The starting design is a 123-residue nanobody that sits against a bacterial ABM domain-containing protein, covering one strand, the loop leading into it and part of a neighbouring helix. All structures and binding outcomes described here are computed rather than measured.

Target sequence: MFARVITVHAQPGKIDEAATVYRDSIIPAAKNQKGFKDAMLLTDPVTGKGISVTLWETEADQKASEASGYVSQQLAKIVPLLAGPPVRESFVVSAKG

Starting nanobody: QVQLVESGGGLVQAGGSLRLSCAASESISSFEYMGWFRQAPGPEREFVATIDLRDGLKYYRNSVKGRFTISRDNAKNTVYLQMNNMKPEDTAVYYCAARRPGSPPSPNGFDYWGQGTQVTVSS

Modelled complex:
């Protein structure tokens, strides 16, 4: 199982709007992607930092979602709310509870 | 220590074009991200454009999307910002920035910065 982690910083006062877009638009779109397992958004409302974690069955499924333009499409929904650029990282899920 | 050197700034008429270059002192393939920030007279540096050097994905501030293009040349260890249809609001000092894999958290997410190049757009 593999994870894509995207770290963002929202403009002042915009983190709740970003979370709403994630819940109402990004998660539903993610559920249609091959190999998608789960998603969560972690936020710090004081700093406006957000961390999106999405879980994928295989590395190939995760990479296909990136190569297809799906990730770019989802990020475009929130870039207007951001103070800085998104930073994307990939991990192996070595342990999960 | 990584060195980032910007060039190509200057004076341009509104509606004109400039291309900025950022030369890195080492292979840009060693970075995850490179990009451009700018600072006008005022409080804060703002994000302009970044490129994920692993797969070429690009991100733009909304106010420059469709007018500016970030690109790279790995052989020259250089990232470019092509700025078209420039406006007086684009007047700023433009900074190149870079991020390595596994860098500690930082504001804006970037660890290495150039000294900046002035861009002035006259009406």
């Amino acid at each position: 199982m593999f994870a894509r982690v995207i770290t963002v910083h929202a403009q002042p006062g915009k983190i709740d709007e970003a979370a709403t877009v994630y819940r109402d638009s990004i998660i539903p779109a993610a559920k249609n992607q091959k190999g998608f397992k789960d998603a969560m958004l972690l936020t710090d409302p004081v700093t406006g930092k957000g961390i999106s974690v999405t879980l994928w069955e295989t590395e190939a499924d995760q990479k296909a979602s990136e190569a297809s333009g799906y990730v770019s499409q989802q990020l475009a929904k929130i870039v207007p709310l951001l103070a800085g650029p998104p930073v994307r990282e990939s991990f192996v899920v070595s342990a999960k509870g | 220590q990584v060195q980032l050197v910007e060039s190509g700034g200057g004076l341009v008429q509104a509606g004109g074009s400039l291309r900025l270059s950022c030369a890195a002192s080492e292979s840009i393939s060693s970075f995850e991200y490179m990009g451009w920030f700018r600072q006008a007279p005022g409080p804060e540096r703002e994000f302009v454009a970044t490129i994920d050097l692993r797969d070429g994905l690009k991100y733009y501030r909304n106010s420059v999307k469709g007018r500016f293009t970030i690109s790279r040349d790995n052989a020259k260890n250089t990232v470019y910002l092509q700025m078209n249809n420039m406006k007086p609001e684009d007047t700023a000092v433009y900074y190149c920035a870079a991020r390595r894999p596994g860098s500690p958290p930082s504001p804006n997410g970037f660890d290495y910065w150039g000294q900046g190049t002035q861009v002035t757009v006259s009406s």

Residues are numbered sequentially along each chain, not by an antibody scheme. The binder's framework residues F37 and F47 gather around target P85, together with T50 of CDR2 and F110 of CDR3. Binder Y33 and R99 rest on target V87, and binder Y59 lies against target L75 and P86. Target R88 is the polar centre, pairing with binder D52 and D55 through its side chain and with binder Y33 and R54 through its backbone. This design is the first running best.

The first mutant carries R54W and N108L, and our model estimates that they diminish binding. Binder R54 hydrogen-bonds to the backbone of target R88 despite their like charges, while binder N108 only grazes target P85. Losing the hydrogen bond may matter, but the mutant has no reliable pose to confirm this. Neither swap is kept.

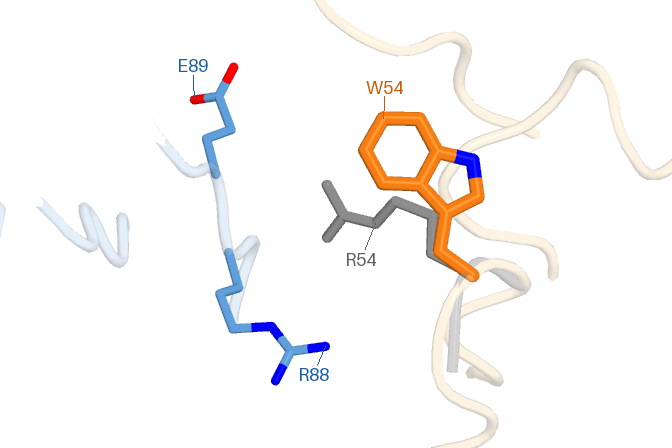
R54W overlaid on the earlier pose near target R88 and E89, with the old side chain gray, the new one orange and target residues blue. Only one of the repeated predictions is pictured each time, with dashes for its possible hydrogen bonds; some don't hold up in repeat predictions, and the text doesn't count them.

If the binder takes on Y33I and D52Y, its engagement with the target will likely be impaired. Both original residues hold target R88, one by a hydrogen bond to its backbone and the other by a salt bridge. The new contacts are uncertain, but isoleucine has no hydroxyl and tyrosine no charge with which to rebuild those links.

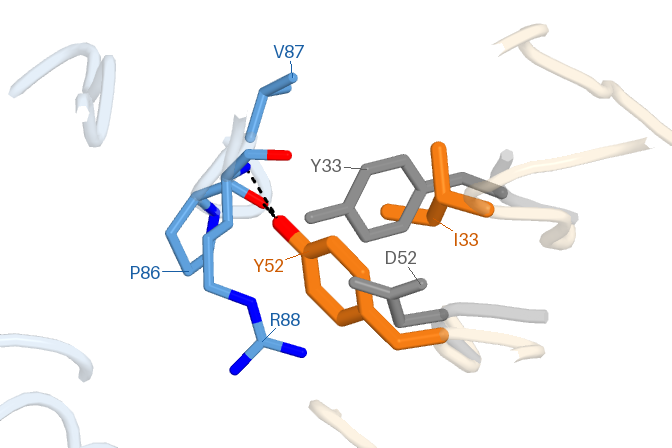
D52Y and Y33I beside target P86, V87 and R88.

Against the running best, T50E with N108S is predicted to leave the nanobody a far poorer binder. Binder T50 sits against target P85, which binder N108 merely brushes. No dependable pose emerges, though a longer, charged glutamate would plausibly be costly to bury among a proline and three phenylalanines.

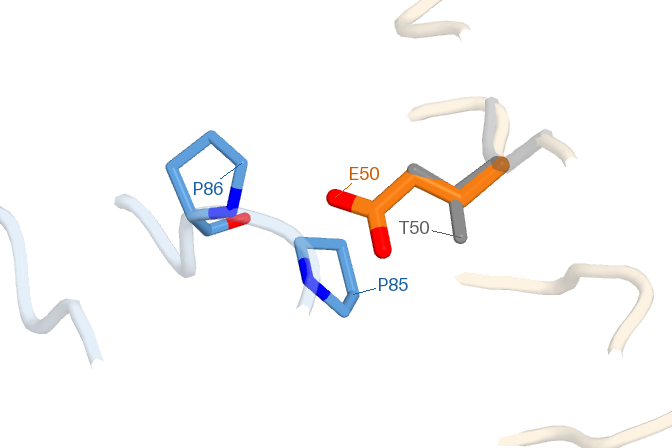
T50E overlaid on the earlier pose, with target P85 and P86.

What R54F and Y59R produce, by prediction, is much weaker binding. The first swap removes a hydrogen-bond donor to target R88, and the second replaces the ring on target L75 and P86 with a flexible cation. The model cannot place this mutant with confidence, and either loss could contribute.

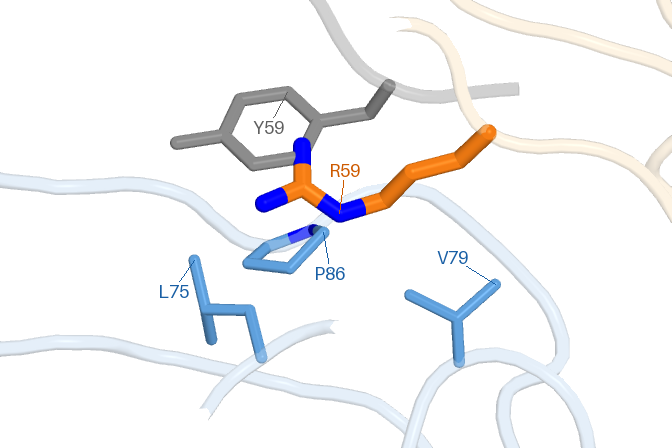
Y59R facing target L75, V79 and P86.

Our model estimates that D55Q with Y59L diminishes binding. Glutamine would ease the repulsion between binder D55 and target E66, but forfeits the salt bridge to target R88. Leucine is nonpolar enough for target L75 and P86, yet lacks tyrosine's reach and flat face. With no trustworthy pose, these remain inferences.

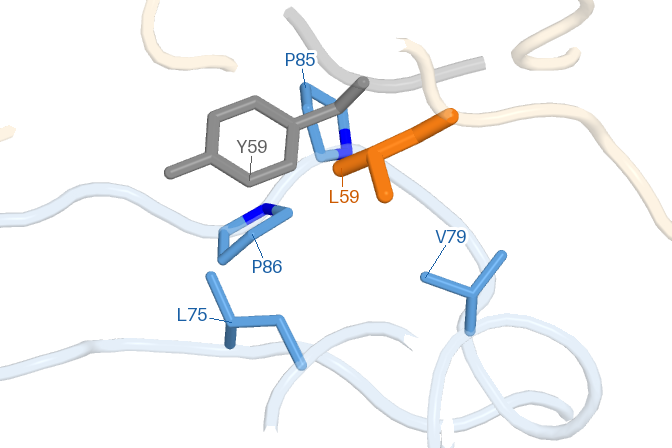
Y59L with target L75, V79, P85 and P86.

With R99I and N108K in CDR3, engagement will likely be impaired. Binder R99 leans on target V87, perhaps using a length that isoleucine cannot match, while lysine brings a charge to a position near target P85. The mutant's placement is unresolved, so the contacts do not settle the cause.

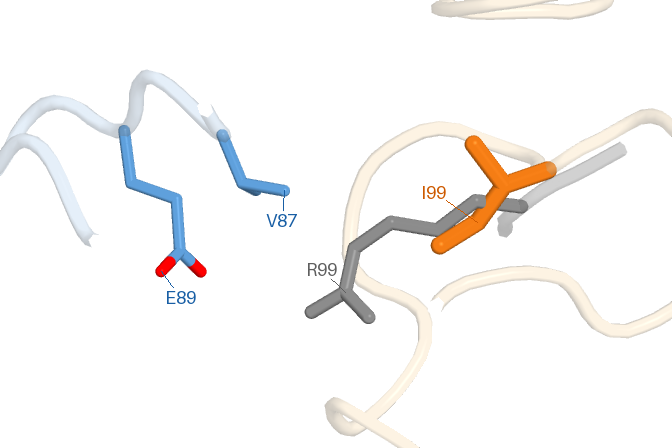
R99I near target V87 and E89.

Y59R together with F110I is predicted to make a far poorer binder than the running best. Two aromatic rings go at once, one from target L75 and P86 and the other from target P85, and no convincing pose remains. Both mutants with arginine at binder position 59 fare very badly, suggesting that this nonpolar patch disfavors charge.

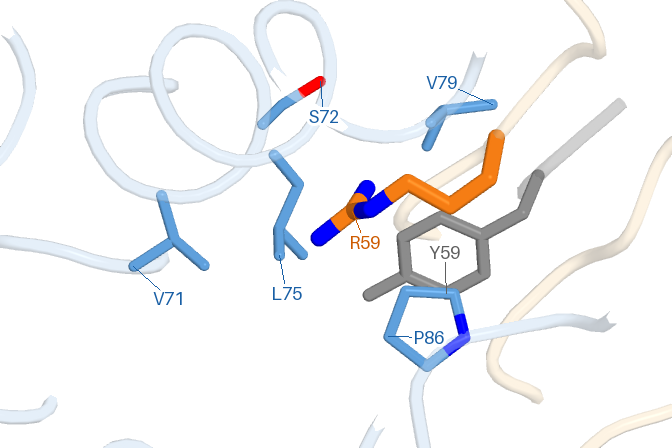
Y59R among target V71, S72, L75, V79 and P86.

The computed effect of D52I and Y59A is much weaker binding. Isoleucine cannot form a salt bridge with target R88, and alanine leaves only a methyl group to cover target L75 and P86. The pose is uncertain, but a polar and a nonpolar anchor are probably lost together.

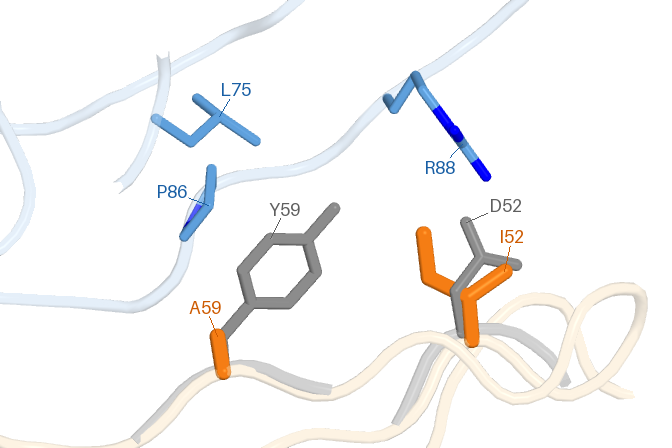
Y59A and D52I overlaid on the earlier pose, with target L75, P86 and R88.

For Y33K, R54N and D55L, our model estimates greatly diminished binding. All three original residues bond to target R88. The model finds no firm arrangement for their replacements, though removing an acid and adding a lysine should make the site less hospitable to an arginine. The starting design is still the running best.

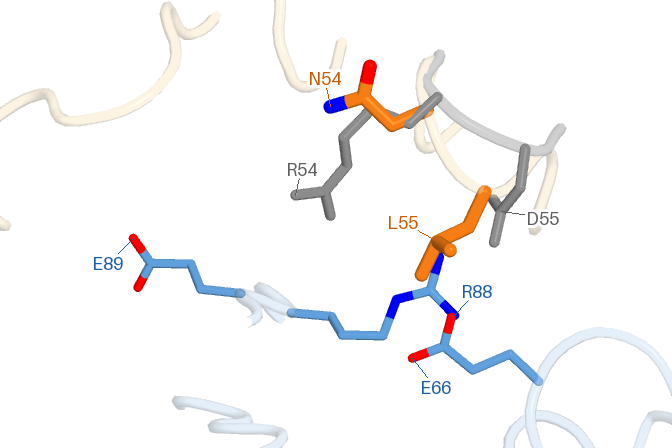
D55L and R54N overlaid on the earlier pose, with target E66, R88 and E89.

If the binder takes on L57W and R99M, its engagement is expected to be enhanced. Binder L57 hardly reaches target S72 and R88, whereas tryptophan lies against target L75 and R88. Methionine keeps the contact with target V87 without carrying a charge. Binder F47 and Y59 also gain target V79, while binder R54 loses both its hydrogen bond and its charge conflict with target R88, and binder N62 leaves target P80. The broad indole, suited to both leucine and arginine, is a plausible source of the gain, although the swaps are not separated. This mutant becomes the running best.

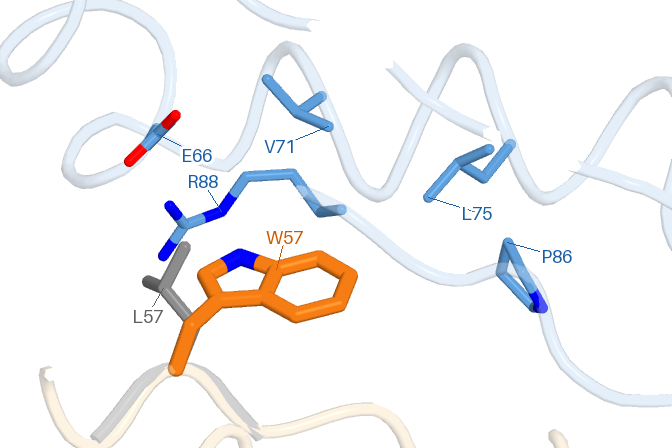
L57W with target E66, V71, L75, P86 and R88, the old binder overlaid on the new pose.

Against this running best, E32L, D52F and R54E are predicted to leave a far poorer binder. Binder E32 touches the like-charged target E89, while binder D52 and R54 now only skim target R88. No reliable pose results. Leucine removes one repulsion, but glutamate at 54 may create another with target E89, and phenylalanine may crowd target R88.

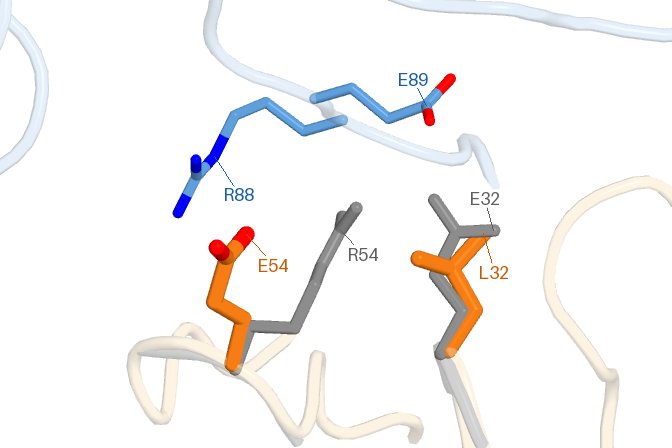
E32L and R54E overlaid on the earlier pose, beside target R88 and E89.

What D52E and P107I produce in the model is weaker binding. The longer glutamate turns a marginal contact with target R88 into a salt bridge, while binder position 107 trades a faint touch on target H9 for equally faint ones on target A83 and G84. These contacts do not explain the decline, though losing proline's stiffness may unsettle CDR3.

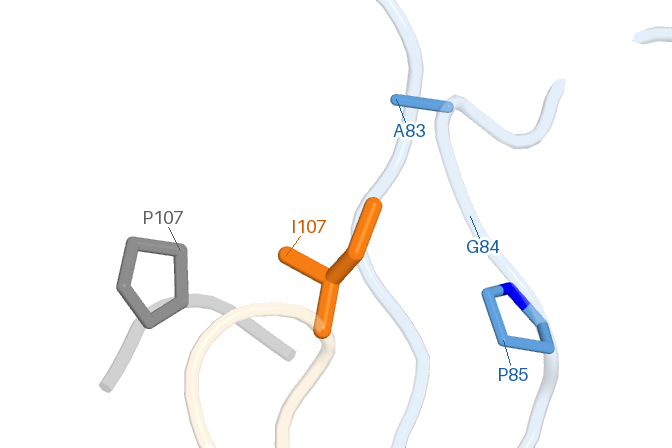
P107I near target A83, G84 and P85, the old binder overlaid on the new pose.

Our model estimates that R54G, M99R and P107R together diminish binding. Binder R107 makes new hydrogen bonds, through its own backbone to target H9 and to the backbone of target T47. However, glycine at 54 holds no lasting contact, and arginine at 99 only grazes the target V87 that methionine covered. The losses apparently outweigh the new bonds, and the mutant is set aside.

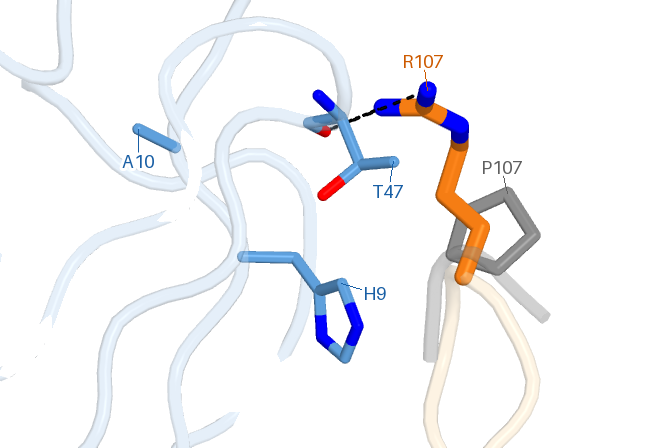
P107R with target H9, A10 and T47.

With P105L and P107R, engagement with the target will likely be enhanced. The two prolines contributed almost no contact. Now binder P104, L105 and R107 all hydrogen-bond through their backbones to target K49, binder R107 forms a salt bridge with target E89, and binder P104 settles on target V5. Removing two constraining rings may let CDR3 mould itself to the target's sheet. Arginine at 107 found other partners in the previous mutant, so its value seems to depend on the surrounding loop. Both swaps are carried forward.

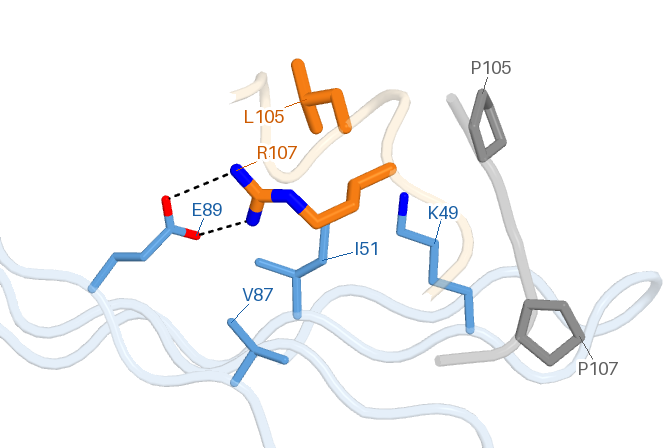
P107R and P105L with target K49, I51, V87 and E89, the old binder overlaid on the new pose.

Against the running best, E32A, L53M and S106V are predicted to make a better binder. Alanine removes the binder acid that lay against target E89 and makes no lasting contact itself. Binder position 53 stays off the target, and position 106 still just brushes target K49. Relief of repulsion is the simplest reading, though the other swaps could help shape the loops. All three join the running best.

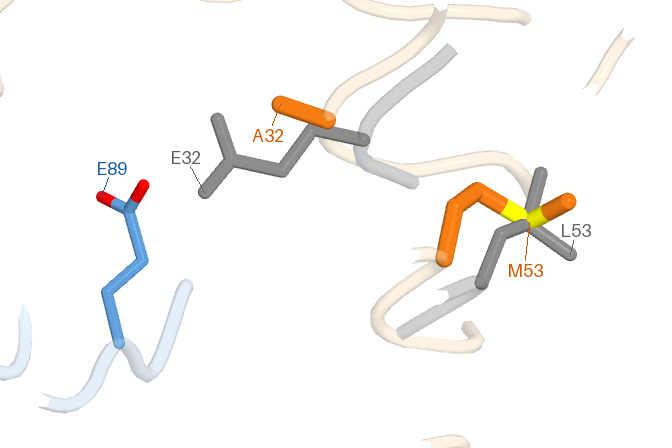
E32A and L53M, with target E89.

What W57Y, R107G and N108D are expected to produce is much weaker binding. Tyrosine touches and hydrogen-bonds to target S72, abandoning tryptophan's seat on target L75 and R88. Glycine loses the links to target K49 and E89, and aspartate finds no partner. The pose shifts, pulling binder F37, F47 and P104 off target P85, V79 and V5 respectively and bringing binder R54 near the like-charged target R88. The new hydrogen bond appears to be poor compensation.

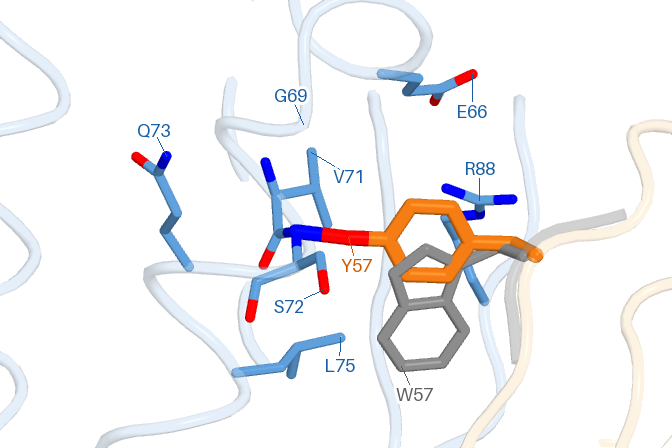
W57Y near target E66, S72, L75 and R88, the old binder overlaid on the new pose.

Our model estimates that L105Y with R107V sharply diminishes binding. Both positions lose their backbone bonds to target K49, and valine, which scarcely reaches target H9, cannot pair with target E89. Binder P104, though unchanged, also lets go of target V5, K49 and F91, which suggests that this stretch of CDR3 docks as a unit.

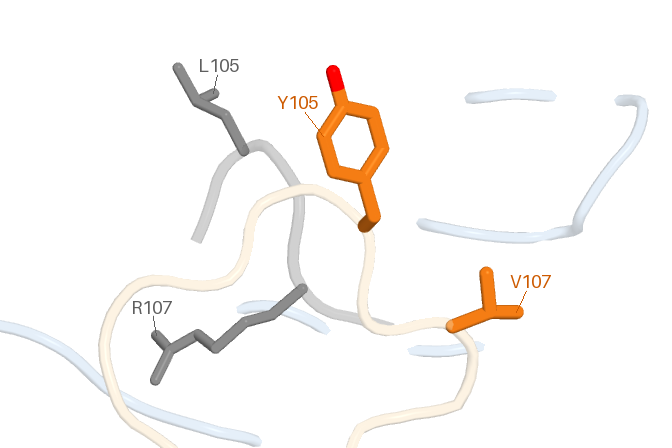
L105Y and R107V, the old binder overlaid on the new pose, with no target residue near enough to draw.

If the binder takes on D55E and Y59K, its engagement will likely be severely impaired. Binder D55 pairs with target R88, and binder Y59 by now spans target S72, L75, V79 and P86. The mutant cannot be placed reliably. Glutamate keeps the charge, so lysine on a largely nonpolar patch is the stronger suspect, although the acid's extra length may also count.

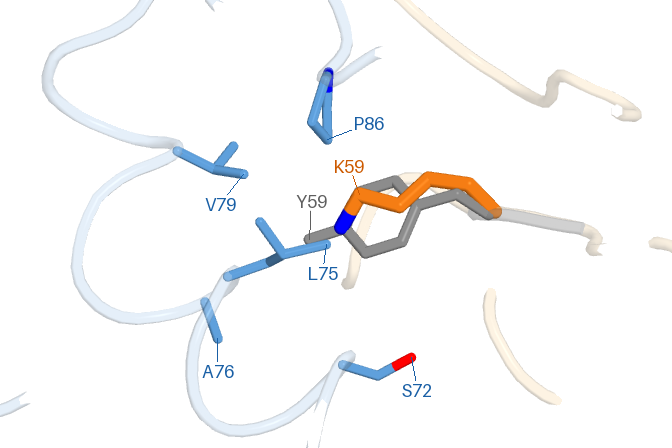
Y59K overlaid on the earlier pose, with target S72, L75, A76, V79 and P86.

Against the running best, P104N and G109P are predicted to leave a far poorer binder. Asparagine keeps none of proline's contacts with target V5, F91 and K49, and the new proline at 109 only skims target H9 and V87. Binder L105 and R107 also release target K49, and the salt bridge to target E89 breaks. Either the lost nonpolar ring or the stiffening of a glycine position could dislodge the loop, and neither swap is kept.

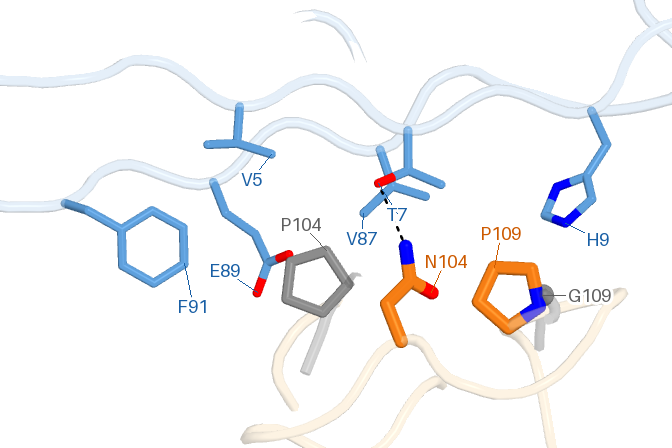
P104N and G109P with target V5, T7, H9, V87, E89 and F91.

The best design overall carries E32A, L53M, L57W, R99M, P105L, S106V and P107R. It is predicted to bind far better than the start, and its interface is modelled with confidence.

Final nanobody: QVQLVESGGGLVQAGGSLRLSCAASESISSFAYMGWFRQAPGPEREFVATIDMRDGWKYYRNSVKGRFTISRDNAKNTVYLQMNNMKPEDTAVYYCAAMRPGSPLVRNGFDYWGQGTQVTVSS

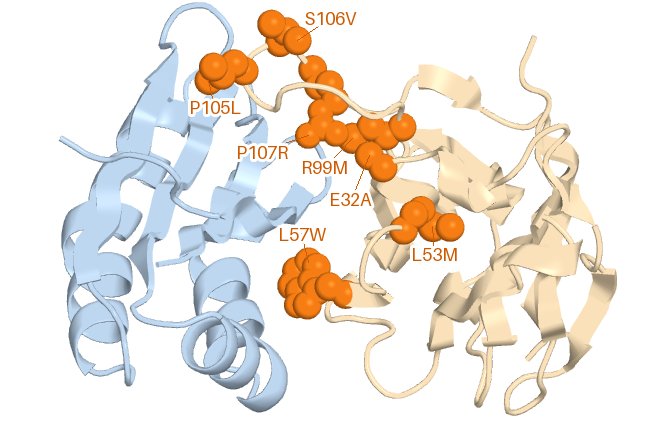
The whole final complex, with the target pale blue, the binder pale orange and side chains that differ from the start as orange spheres.

The predictions favor a binder that covers the target's nonpolar surface with uncharged, mostly aromatic side chains. Binder F37, F47 and T50 surround target P85, binder Y33 and M99 cover target V87, and binder W57 and Y59 meet the helix at target L75. Every mutant replacing binder Y59 fares worse, though always alongside another swap. Charges are favored where they have a partner, with binder D52 and D55 at target R88 and binder R107 at target E89. In CDR3, the model prefers proline at 104, against target V5 and F91, followed by L105 and R107 in a loop that offers its backbone to target K49.

The same predictions argue against an acid beside target E89, a charge at binder position 50 or 59, and bulky or nonpolar replacements for the two aspartates. They also disfavor swaps that disturb the docked CDR3 loop, whose contacts tend to be gained and lost together.